Target, a DUF397 domain-containing protein from Actinomycetes: MPPSVPPTLGELSWRVARHCDAGNCVRVAPSGNMIVVGDSKNPEGPTLAYDRAEWKTFVEGIRQGDFDDL

Starting nanobody, numbered sequentially along its chain: QVQLQESGGGLVQTGGSLRLSCKASGRTSSLVADAWSRQAPGKQREFVASISVSDGSTYYSGSVKGRFTVSRDNAKETVYLQMNDLKPEDSAVYYCAAQTADPLGGAYLLINYWGRGTQVTVSS

Predicted starting complex, target first:
């Protein structure tokens, strides 16, 4: 079943990393029970939505260096 | 493949009302939302209103809240935007949109589909 996701076509509180060039970044926003991941270069393009638990696990993996060899 | 066609735009005087319609075809069970946005000349496209497929929740930008109402008729596959107390600042091309959420492993791929737009002009 699809998740209960508020429409991402609304006004989302997009964030980019602190040192991001405003035109070339991964951007993320909360939307209901999901975190939406998109591309600041393509604001109307497709995005991926992850539940908040998956997002939390991903962030912890980043902090622990799990993806540093990529 | 979702295709969208807006209708109902036109010229109206300040304080007047219009009702926009968005007829959809090719809709799938992965649809999660329908929405309206608008773009005035020289401005960025801005969100107007949306309605969630799962529970019918509605969302409005601050500039239209209390004056506009979004609704959906599932049998007709049509989304409406009732616009009351129109102001010259509401003049724009209005676009309807549909969003699908397709499962992709443990995540969802969100895709937006847009209509061609319908012009609304509010005269003073």

All structures and binding outcomes described here are computed rather than measured.

## Variant 1: Y108L

With Y108L in place, predicted binding is about the same as for the starting design, which is retained. In the binder's CDR3, Tyr108 hydrogen-bonds to the backbone of target Met1 and lies against Pro2, Pro3 and Met34. Leucine keeps only the Pro3 contact, along with a main-chain hydrogen bond to target Ala49. That bond may matter more than the ring's additional contacts.

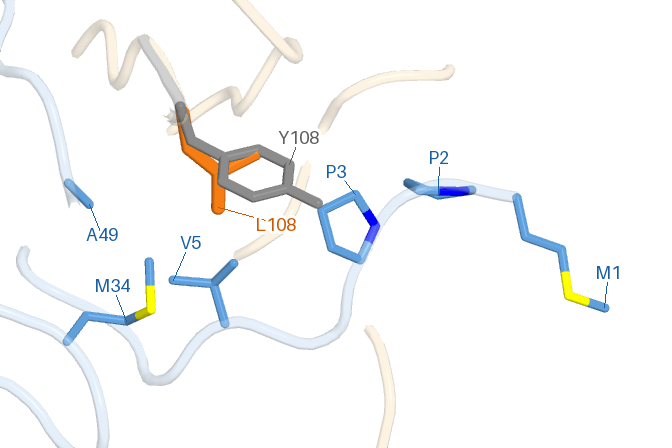
Y108L beside target Met1, Pro3, Met34 and Ala49, with the old side chain gray, the new one orange and target residues blue. Here and below, any dashes link polar atoms that lie close in one sampled model; only those that persist from model to model count as bonds in the text.

## Variant 2: Y59I, Y108G

The computed effect of Y59I with Y108G is strongly unfavorable. Tyr59 in CDR2 has no steady target contact to lose at this stage. Glycine at 108 removes all side-chain packing and may loosen the backbone that pairs with target Ala49. The variant cannot be placed reliably on the target, however, and either replacement could be responsible.

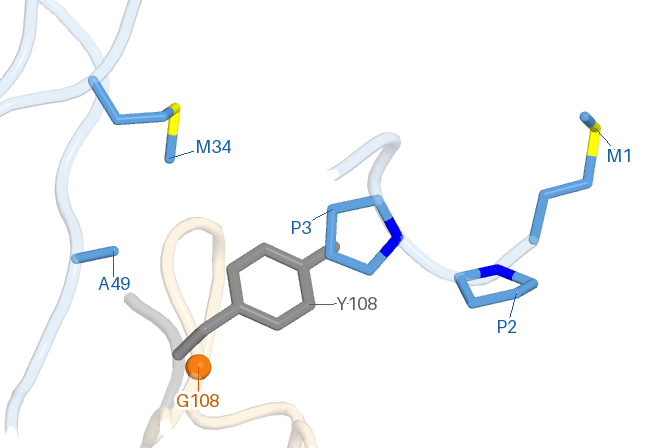
Y108G beside target Met1, Pro2, Pro3, Met34 and Ala49.

## Variant 3: V32I, Q99E

Introducing V32I and Q99E increases predicted affinity, and both are carried forward. In CDR1, Ile32 reaches target Pro7, whereas the shorter valine makes no lasting contact. In CDR3, Glu99 preserves glutamine's hydrogen bonds to target Thr8, adds one to the backbone of Leu9 and also meets Pro7. A carboxylate accepts hydrogen bonds on both oxygens, which plausibly suits consecutive backbone NH groups in this loop. The share of each replacement is unknown.

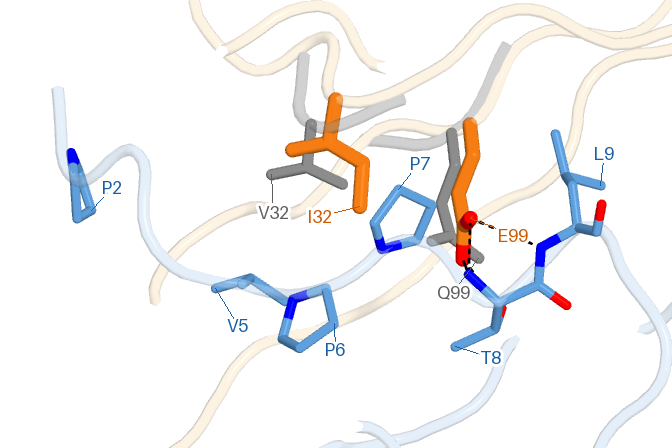
Q99E and V32I along target Val5 to Leu9.

## Variant 4: E99Q, A101R, P103V, N112H

Together, E99Q, A101R, P103V and N112H are predicted to make the binder far less potent than the best design so far. No dependable bound structure emerges. Restoring glutamine probably forfeits the bond to target Leu9, while larger residues at 101 and 112 could crowd target Val5 and Leu9. Binder Pro103 has no regular partner but may help shape CDR3.

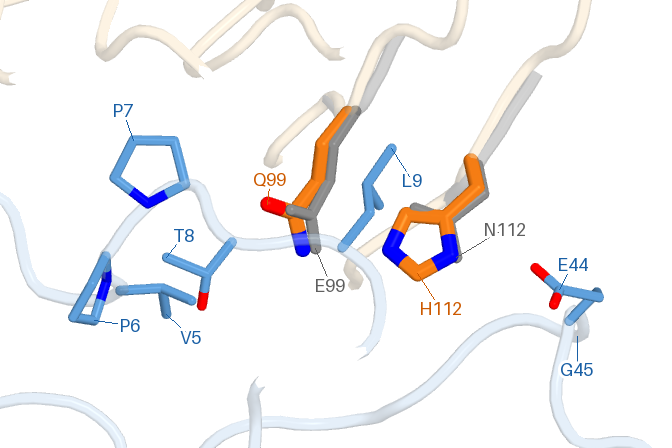
E99Q and N112H near target Pro7, Thr8, Leu9 and Glu44.

## Variant 5: S30R, S54R, E99D, L110W

For S30R, S54R, E99D and L110W, modelled affinity shows a steep decline, and the binding geometry is uncertain. Neither binder serine engages the target consistently. Aspartate keeps the charge of Glu99 but may be too short for its hydrogen bonds. Binder Leu110 fits against target Val36 and Ala49, where bulky tryptophan could disturb the main-chain bond to Thr47.

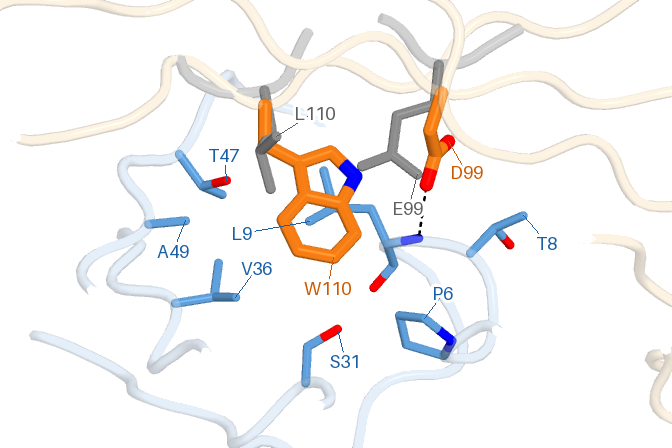
L110W and E99D near target Thr8, Leu9, Val36, Thr47 and Ala49.

## Variant 6: S29T, S30H, S52V, L109P

The predicted affinity of the S29T, S30H, S52V, L109P variant sinks far below that of the best design so far, with no convincing placement on the target. The three binder serines at most graze the target, whereas Leu109 in CDR3 rests on target Leu48. It also lies between the two residues that pair with the target strand, so proline's constrained backbone is a plausible, though unisolated, cause.

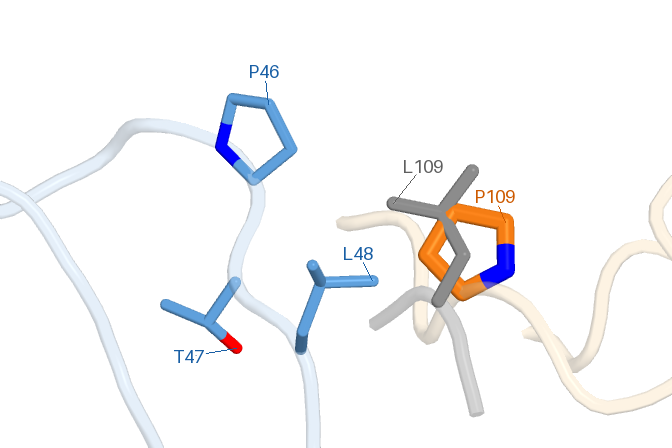
L109P, superimposed on the earlier design's pose, beside target Pro46, Thr47 and Leu48.

## Variant 7: L109R

With L109R alone, binding is predicted to be far weaker. The complex is too uncertain to show what arginine touches, but the loss belongs to this one position. Leucine offers target Leu48 a compact nonpolar partner, and a long, charged side chain is presumably a poor substitute.

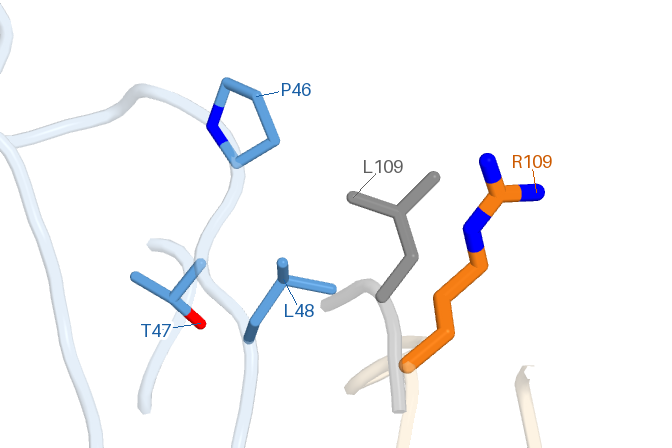
L109R beside target Pro46, Thr47 and Leu48.

## Variant 8: I32L, D34E, Y108K, L110Y

The combination of I32L, D34E, Y108K and L110Y is computed to be highly unfavorable and yields no trustworthy complex. Binder Asp34 has no stable target contact, but the other replacements all alter nonpolar packing: Ile32 on target Pro7, Tyr108 on Val5 and Met34, and Leu110 on Val36 and Ala49. Changed branching, added charge and extra bulk may each contribute.

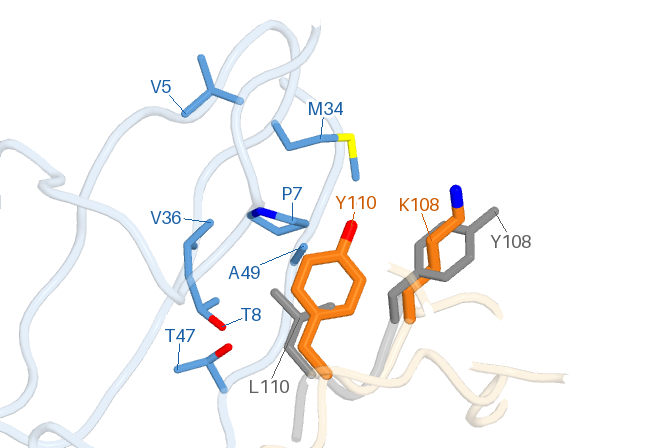
L110Y and Y108K near target Val5, Met34, Val36, Thr47 and Ala49.

## Variant 9: S52T, S54L, A97M, L109D

Introducing S52T, S54L, A97M and L109D sharply decreases predicted affinity and leaves the bound arrangement unresolved. The two CDR2 serines have little contact to lose. Methionine may overfill the space where binder Ala97 meets target Leu9. Aspartate at 109 would put a charge beside target Leu48, as arginine would.

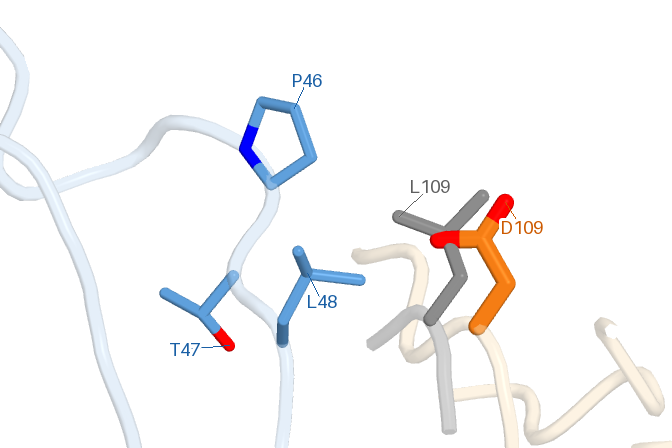
L109D, overlaid on the earlier design's pose, beside target Pro46, Thr47 and Leu48.

## Variant 10: S30N, N112T

S30N and N112T are expected to leave the binder about equally potent, and this variant is not adopted. Binder position 30 makes no sustained contact with either side chain. At 112, threonine lies against target Leu9 as asparagine does, consistent with a neutral exchange of small polar residues.

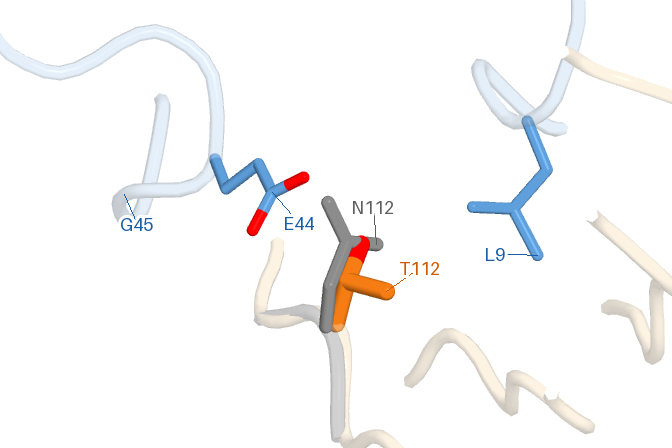
N112T near target Leu9, Glu44 and Gly45.

## Variant 11: A35G

A35G brings an improvement in predicted affinity and is carried forward. Removing this CDR1 methyl group nearly abolishes the position's contact with target Leu9, and binder Asn112 also loses its packing there. Meanwhile, Ser50 in CDR2 gains a hydrogen bond to the Leu9 backbone. The extra room may let the target loop settle into a better position.

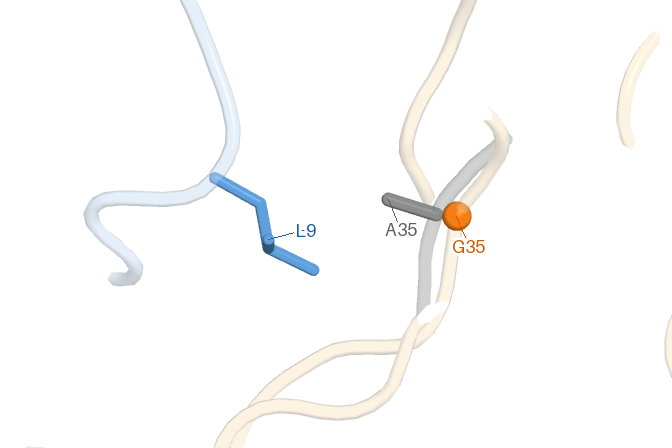
A35G beside target Leu9.

## Variant 12: G106Y, L109I

The modelled affinity of the G106Y, L109I variant falls below that of the best design so far. Tyr106, like glycine, only brushes target Glu54. Ile109 retains target Leu48 and adds Pro46, and binder Ala33 gains Leu9. However, binder Ile32 and Ala101 lose target Pro3, and Val53 loses Pro2. These losses at the target's N-terminus may outweigh the gains, but cannot be assigned to either replacement.

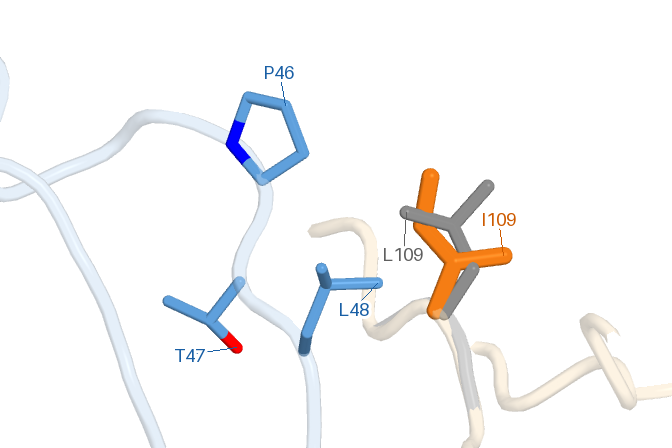
L109I beside target Pro46, Thr47 and Leu48.

## Variant 13: S29D

With S29D in place, predicted binding is about the same, and serine is retained. Ser29 in CDR1 skims target Met1, Pro2 and Pro3, while aspartate skims only Pro2. Such a peripheral position apparently tolerates a negative charge without benefiting from it.

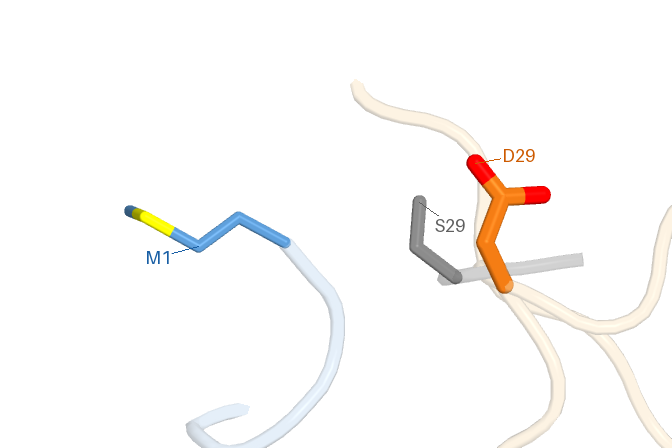
S29D near target Met1.

## Variant 14: S30N, D34E, S50G, N112T

The computed effect of S30N, D34E, S50G and N112T is favorable, and all four are carried forward. Gly50 gives up serine's packing and hydrogen bond with target Leu9. Binder Tyr59 now bonds to the Leu9 backbone, and Ala33 gains packing against that residue. Positions 34 and 112 remain in marginal contact with Leu9, and position 30 loses a faint touch on target Pro3. Binder Ile32 and Leu110 also part from target Pro7 and Val36, respectively.

Since S30N with N112T is neutral in an earlier background, S50G or D34E is the likelier contributor, perhaps through further resettling around Leu9. Neither is tested alone.

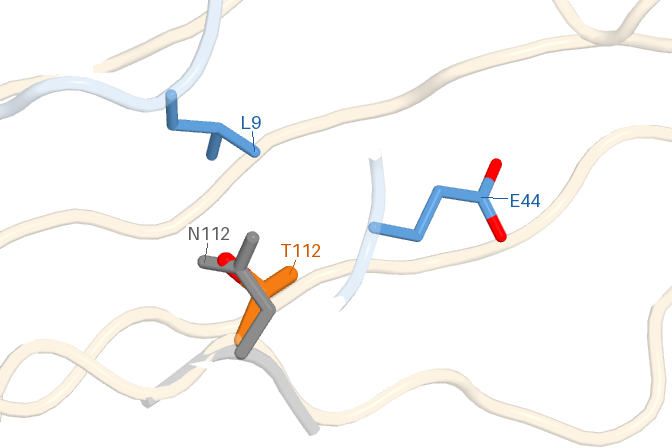
N112T near target Leu9 and Glu44.

## Variant 15: S52R, I111V

Introducing S52R and I111V leaves predicted affinity essentially unchanged, and neither is kept. In CDR2, Arg52 lies against target Pro7, which serine scarcely reaches, while binder position 111 stays on the fringe of target Pro46. Binder Ile32 regains Pro7, but Ala33 loses target Leu9 and Leu110 loses Thr8. The changes appear to cancel.

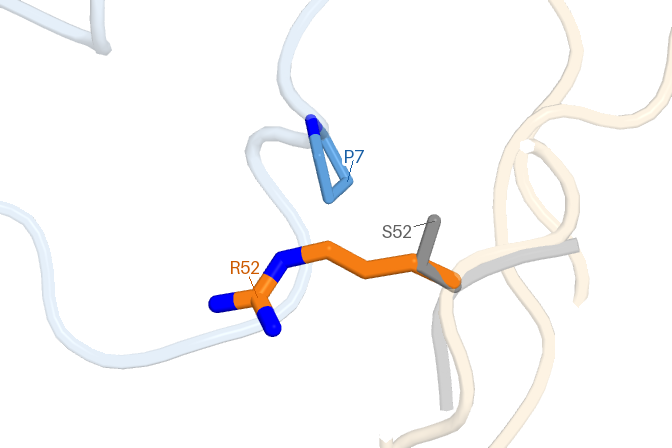
S52R beside target Pro7.

## Variant 16: Y108K, L109A

Y108K and L109A are predicted to render the binder far less potent. Lys108 keeps target Val5 and the main-chain bond to Ala49 but loses Met34, and Ala109 hardly reaches target Thr47 and Leu48. New packing by binder Glu99 on target Leu9 and Leu110 on Val36 does not compensate. Because Y108L gives up Met34 at no evident cost, the lost Leu48 packing is a likelier explanation, although lysine's charge may contribute.

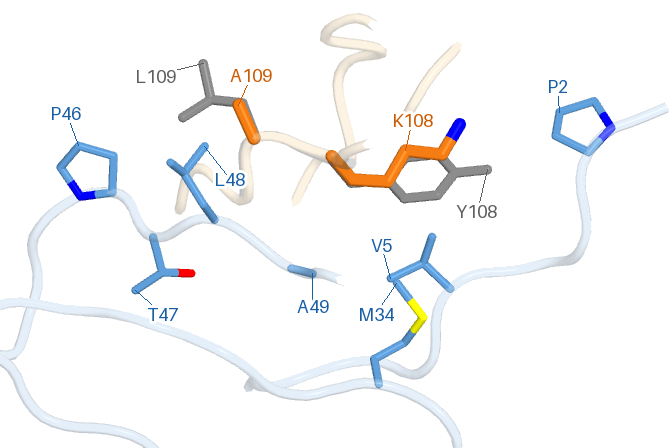
Y108K and L109A near target Val5, Met34, Thr47, Leu48 and Ala49.

## The resulting design

Variant 14 is the best overall, with predicted binding far stronger than that of the starting design. It carries S30N, V32I, D34E, A35G, S50G, Q99E and N112T.

Its sequence: QVQLQESGGGLVQTGGSLRLSCKASGRTSNLIAEGWSRQAPGKQREFVAGISVSDGSTYYSGSVKGRFTVSRDNAKETVYLQMNDLKPEDSAVYYCAAETADPLGGAYLLITYWGRGTQVTVSS

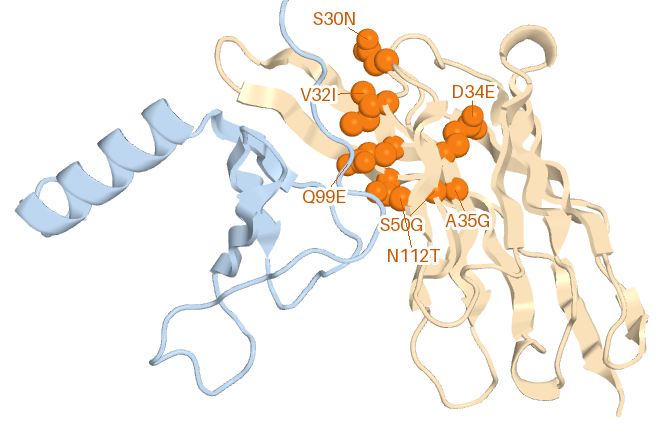
The whole final complex, with the target pale blue, the binder pale orange and side chains that differ from the start as orange spheres.

## What the target asks of a binder

The predictions favor a binder that holds two segments of the target. Along the Thr47 to Tyr50 strand, binder residues 108 and 110 supply main-chain hydrogen bonds, Leu109 covers Leu48, and Ala107 meets Tyr50. The favored designs keep leucine at 109 and 110, while either tyrosine or leucine serves at 108 in the starting background.

At the target's Val5 to Glu11 loop, the predictions favor Glu99 as a hydrogen-bond acceptor for Thr8 and Leu9, together with nonpolar Ile32. Binder Ala33, Phe47 and Ala97 surround Leu9, and Tyr59 bonds to its backbone. Room seems valuable here, since glycine is preferred at 35 and belongs to a favorable combination at 50. Framework Arg45 adds a salt bridge to target Glu44, though no variant tests it.

The clearest replacement to avoid is arginine at 109. Proline, aspartate or alanine there, glycine or lysine at 108, large aromatics at 110 and departures from Glu99 also accompany large predicted losses, although only in combination with other replacements.